Biochemist: The target is the NADPH-dependent FMN reductase from Aquitalea magnusonii, and the site mixes hydrophobic side chains with glutamates and arginines along a helix and nearby loops. How does a minibinder cover the greasy parts without stranding the charges?

The target sequence: MKQLLIVYASQTGHTLQLVDALCLPLLPLCAELHIHRLPAAEAGLDDLLAADAIVLATPENFGYMAGKVKDFFDRTYYPAQGKTEGLPYLMLVSAGNDGLGALQAMRRIACGYGWKEVLPPLLAQGEVLPQHRERAMELGELLAAGMLVGRW

The starting binder, 94 residues long: SRRRRERRERILRRLRALVEELKRKYGANVRLYVVGESEDSVRVLFLIRHRGKIVALVEPEEGEDDEDSEATLEVKGNVARFTYKGETWVRVLN

Structure prediction before any mutation:
């Protein structure tokens, strides 16, 4: 059974719409894939160490990731050191502006863990539109497929 | 540039033709995803299914020649084997 960890923060529901869309094509895979979907405040080291891939989903707040996502990194970085090298990851960002601050900060931290950016991030600027949801669905399916066949 | 855009379009046409060939020859459910795109390159992934099950996820390499790569899908009982450019993926279907 492969484990997909989704660590998210959301205040207005935009980020949750992306996470819901990402998860939708994964429902038929439940015999082979477990989706562990947690608010960032509730996700911890044990969840990270059990993951075969991680999704980081956050709004951009003040040019950065949500504080609870940063707190997840603060709590897990050193205890996970050397233990999650090569972990596939994917970023979902909702933003009123360009979202680059959140993306760049998370990418820098993920590099420190040694994680692998296996698919490009999704940035949804403004309202979450049908094309953002469709892209989230595509990325979810591709991430899961690669987990199941051993591509990453 | 126009030349780079035209090269990218040719690559995509070849990959789509391969997808259609696999669908015709083996009855495979094959889908192409464009996951990255720049002025002079494109990153694509093939998702291969059989009986609703994921069999393979393939990132085709860009070659210098225009010759199509041979791809095969073999299913015996509930075991699927997909081969592309010398790489083989094997999945047990339940």

Structural biologist: It begins by laying a β-sheet across the site. The structures are all models, and each verdict on stronger, weaker or unchanged binding comes from calculation, not measurement. Every mutant is built from the current lead and compared with it.

Biochemist: What do Y33F, V42I and E59M do to the starting binder?

Structural biologist: They give a large predicted loss. Y33, on the first strand, rests against target E138 and L142 and hydrogen-bonds to target E141. Phenylalanine keeps the packing but lacks the hydroxyl for that bond. In a binder loop, E59 forms a salt bridge with target R151, which methionine only grazes. Position 42 makes no lasting contact either way. The binder also shifts, losing the salt bridge from its R31 to target E138 and the hydrogen bond from its R43 to the backbone of target V118.

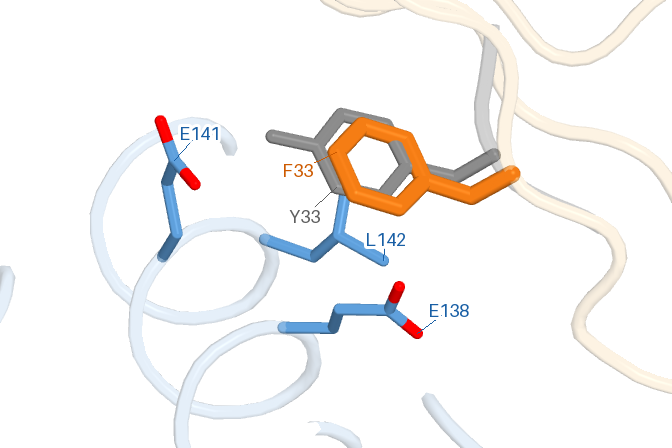
Y33F beside target E138, E141 and L142, with the old side chain gray, the new one orange and target residues blue. In every panel, a dashed line is a polar contact in that particular model; the text counts only contacts that most of the models share.

Biochemist: And Y33S with K53G and E59R?

Structural biologist: Predicted affinity is far lower. The binder cannot be placed reliably, so explanations rest on the old contacts. Serine is probably too short to stand in for tyrosine, and arginine at 59 would face target R151 with a like charge. Binder K53 has no stable contact to lose.

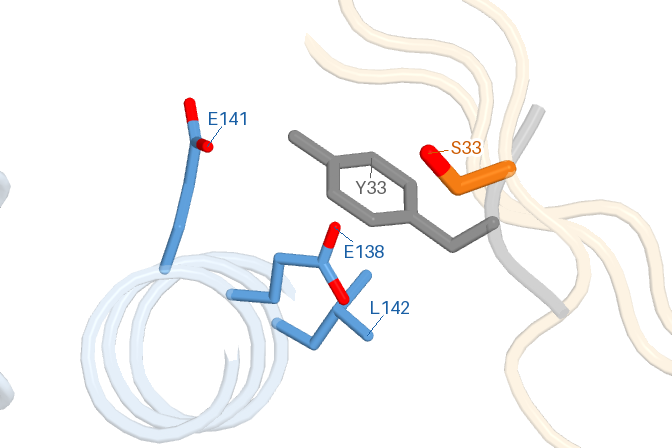
Y33S, overlaid on the earlier pose, with target E138, E141 and L142.

Biochemist: How about V35G, R43D and V55L?

Structural biologist: Again a large predicted loss, with no dependable binding mode. Binder V35 hydrogen-bonds to target R135 through its backbone, and glycine may loosen that strand. Aspartate cannot replace R43, on the second strand, as a donor to the target backbone. Binder V55 only brushes target V149.

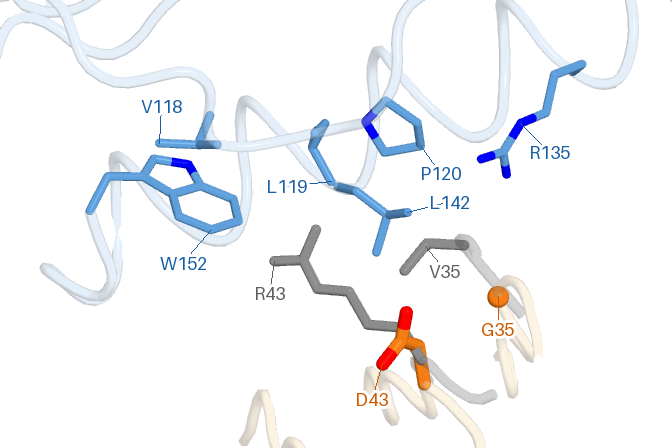
V35G and R43D with target V118, L119, P120, R135, L142 and W152.

Biochemist: Suppose V55L comes with Y33M and R43L.

Structural biologist: Predicted affinity falls steeply, and the placement is uncertain. Methionine and leucine would give up the hydrogen bonds to target E141 and V118, which suggests that hydrophobic bulk is not enough here. The starting design remains the current lead.

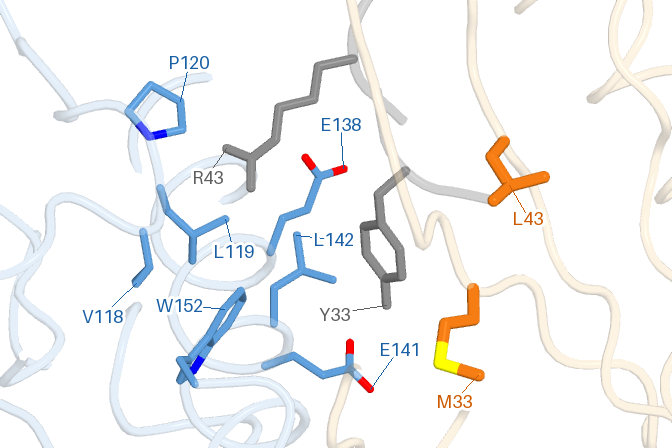
Y33M and R43L, overlaid on the earlier pose, with target V118, L119, P120, E138, E141, L142 and W152.

Biochemist: What happens with K23R, E62V and R91W?

Structural biologist: That is a predicted gain, and all three carry forward. Binder positions 23, in the helix, and 62, in a loop, have no persistent target contact before or after. W91, on the sixth strand, gives up arginine's salt bridge to target E32 and finds no steady replacement. The contacts do not explain the gain.

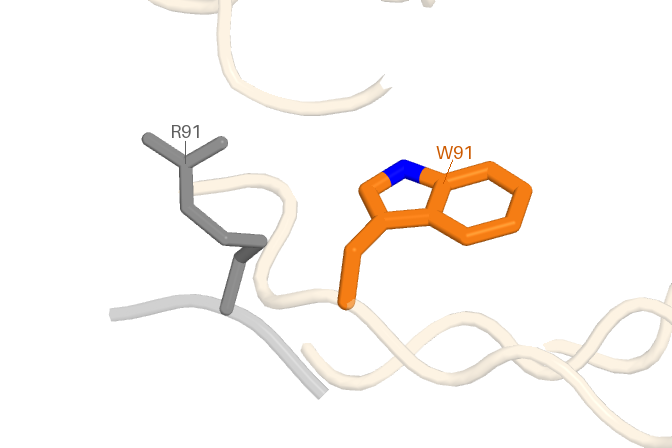
R91W with the old and new binders overlaid, and no target residue close enough to draw.

Biochemist: What about L45F and H50Y, both on the second strand?

Structural biologist: Predicted affinity is higher, making this the current lead. Where leucine lies against target L142, F45 also reaches target L119 and W152. The broader ring plausibly fills this hydrophobic patch better, though H50Y, with no stable target contact, could contribute. Nearby, binder Y33 now packs against target E141 too. Binder V35 trades its backbone bond for packing on target P120 and R135, and binder L47 leaves E141.

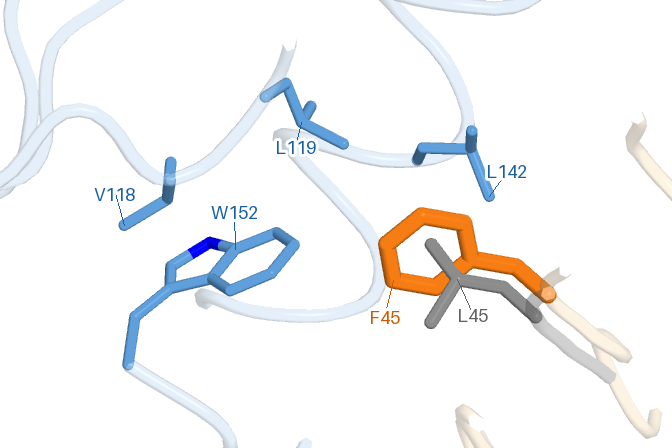
L45F with target V118, L119, L142 and W152.

Biochemist: On that background, how do R5E, Y33F and E59M fare?

Structural biologist: They bring a large predicted loss. Position 5, in the binder helix, has no regular target contact. F33 loses its bond and packing with target E141, and M59 scarcely reaches target R151. Binder V35 regains its backbone bond and L47 returns to E141, but V35 stops packing against target R135 and L142. A salt bridge from binder E37 to target R107 goes too.

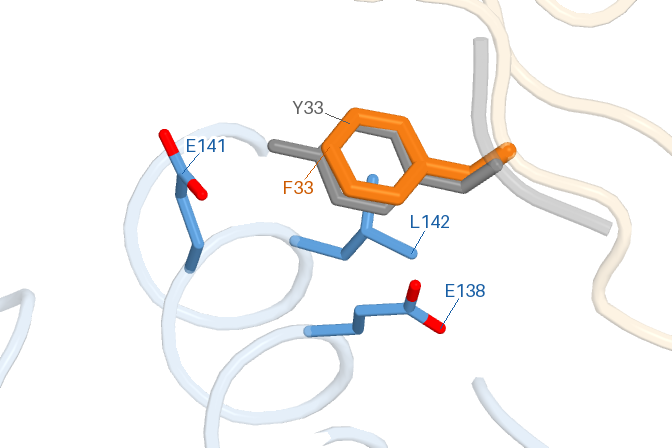
Y33F with target E138, E141 and L142.

Biochemist: And Y33F alongside L47I and I54P?

Structural biologist: Predicted affinity is lower. F33 keeps the ring's packing but loses the hydrogen bond. I47 extends from target A145 to E141 and L142. P54 keeps target A145 and trades target L29 for L148, while binder K53 gains a salt bridge to target E32 and binder L57 leaves A145. The added contacts apparently do not make up for the missing bond, or for a proline that may distort the third strand.

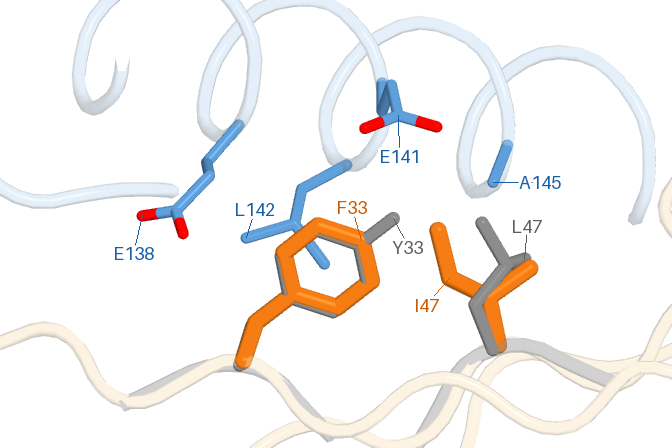
Y33F and L47I with target E138, E141, L142 and A145.

Biochemist: What comes of R43I, K53E and L57E?

Structural biologist: A large predicted loss, with no trustworthy pose. L57, on the third strand, nestles against target A145, R151 and W152, where a glutamate would probably be costly to bury. Isoleucine also removes the donor at 43. Binder K53 has no steady contact in the current lead.

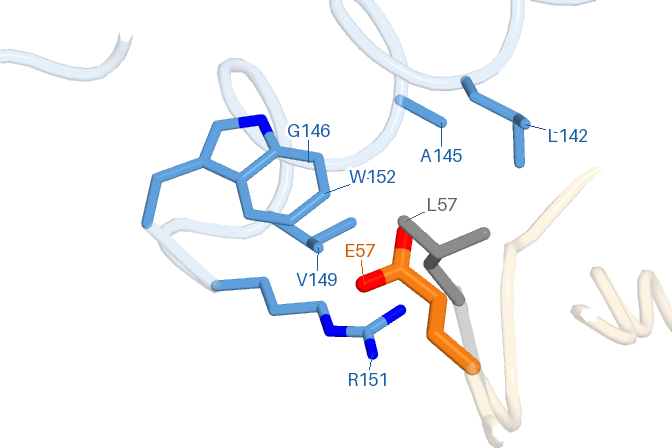
L57E with target L142, A145, G146, V149, R151 and W152.

Biochemist: Take Y33F, R43V and E59W.

Structural biologist: Predicted affinity is much lower. W59 does pack against target R151 and W152, but the salt bridge is gone. F33 loses target E141, and V43 makes no lasting contact. Extra aromatic surface seems a poor trade for those polar links.

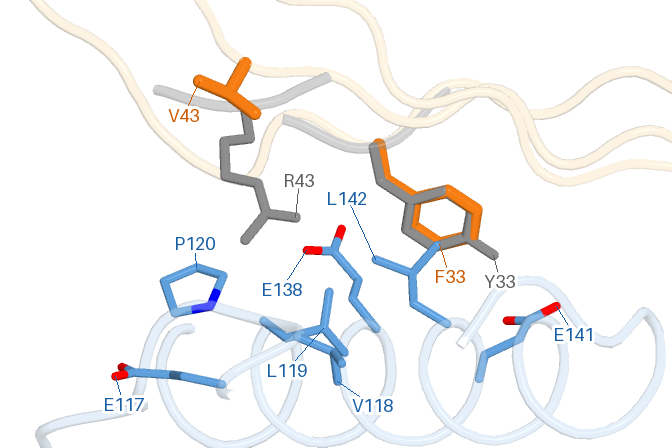
Y33F and R43V with target E117, V118, L119, P120, E138, E141 and L142.

Biochemist: What about just Y33F and E59M?

Structural biologist: The pair gives a large predicted loss by itself. The links to target E141 and R151 disappear, binder V35 again loses packing, and binder E37 loses its salt bridge. So the earlier drops need neither V42I nor R5E to explain them, although the two remaining substitutions cannot be separated.

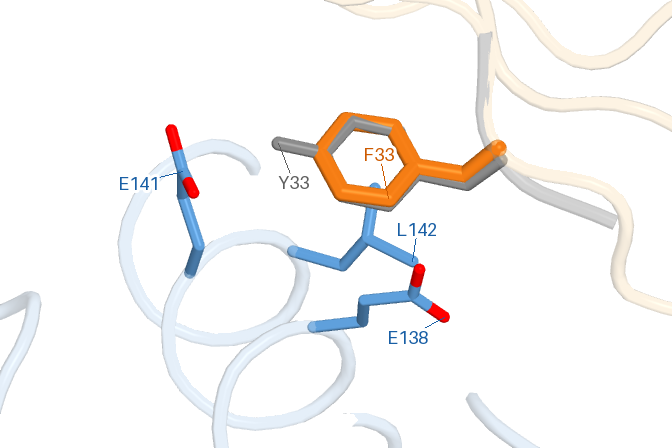
Y33F with target E138, E141 and L142.

Biochemist: How does the binder respond to V35L, G36N and R49A?

Structural biologist: With a predicted gain, so this becomes the current lead. L35 keeps target P120, R135 and L142 but not L139, and N36 only skims R135. A49 gives up a salt bridge to target E141, which binder Y33 still holds. Binder E37 moves from target R107 and P121 onto P120, and binder I54 leaves target L29. Leucine may fit more snugly, but the contacts offer no clear reason for the gain.

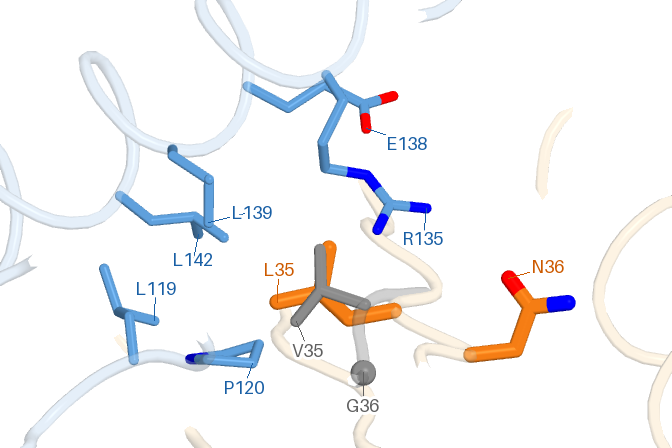
V35L and G36N with target L119, P120, R135, E138, L139 and L142.

Biochemist: And R31Q with R43A?

Structural biologist: Predicted affinity drops sharply, and no binding mode is convincing. Binder R31 no longer has a steady contact in the current lead, so the likelier cause is R43A, which removes the hydrogen bond to the backbone of target V118.

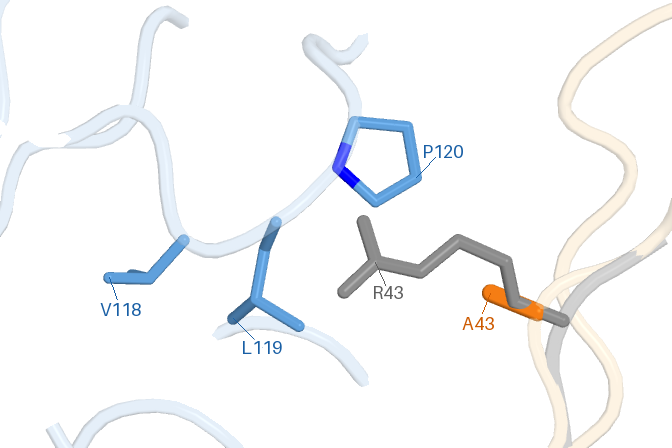
R43A with target V118, L119 and P120.

Biochemist: What do Y33H, I54T and A56V do?

Structural biologist: The result is a large predicted loss. H33 hydrogen-bonds to target E138 and E141 and still packs against E138 and L142, though no longer against E141. T54 keeps target A145 and adds V149, which position 56 hardly touches either way. The contacts leave the size of the loss unexplained, but a hydrogen bond at 33 evidently guarantees little.

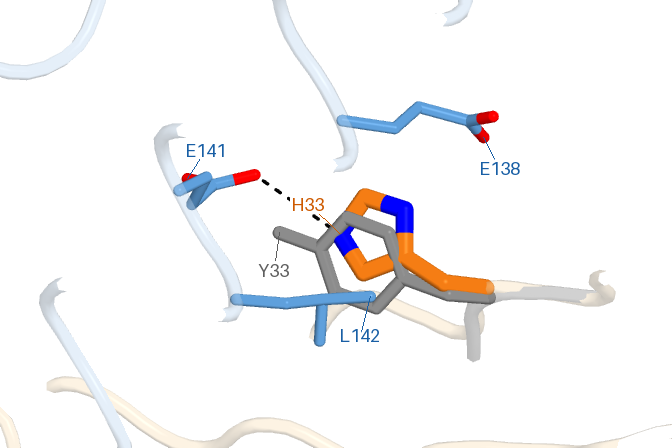
Y33H with target E138, E141 and L142.

Biochemist: And L35V, L57A and E59V?

Structural biologist: Predicted affinity is far lower, with the pose unresolved. Valine at 35 is present in earlier leads, so suspicion falls on alanine uncovering target A145, R151 and W152, and on losing the salt bridge from 59.

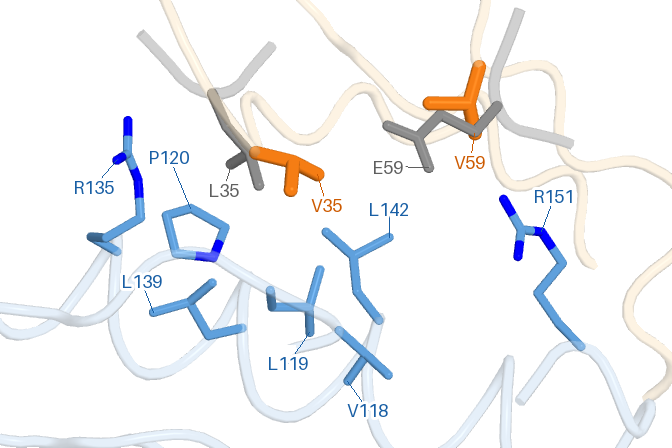
L35V and E59V, overlaid on the earlier pose, with target V118, L119, P120, R135, L139, L142 and R151.

Biochemist: Which design comes out best overall?

Structural biologist: The one carrying K23R, V35L, G36N, L45F, R49A, H50Y, E62V and R91W. Its predicted affinity is far higher than the starting binder's, and its interface is modelled with confidence.

Its sequence: SRRRRERRERILRRLRALVEELRRKYGANVRLYVLNESEDSVRVFFLIAYRGKIVALVEPEVGEDDEDSEATLEVKGNVARFTYKGETWVWVLN

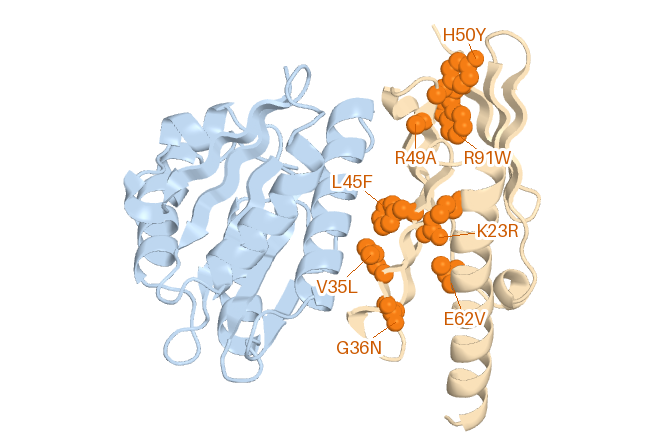
The final complex, with the target pale blue, the binder pale orange and side chains that differ from the start as orange spheres.

Biochemist: So what does this target want from a binder?

Structural biologist: The predictions favor a hydrophobic center with well-placed polar partners around it. Binder F45 offers an aromatic ring to target L119, L142 and W152. Binder L35 covers target P120, R135 and L142, with binder E37 also against P120. Binder L47, I54 and L57 supply aliphatic cover for target A145, and L57 extends to R151 and W152.

For the polar partners, they favor tyrosine at binder position 33 to pack and bond with target E141, arginine at 43 for the backbone of target V118, and glutamate at 59 for target R151. Every mutant altering any of these shows a predicted loss, though none is changed alone. The salt bridges from binder positions 49 and 91 appear dispensable. The predictions argue against trading the three polar partners for hydrophobic bulk, putting a positive charge opposite target R151, or shrinking or charging binder L57.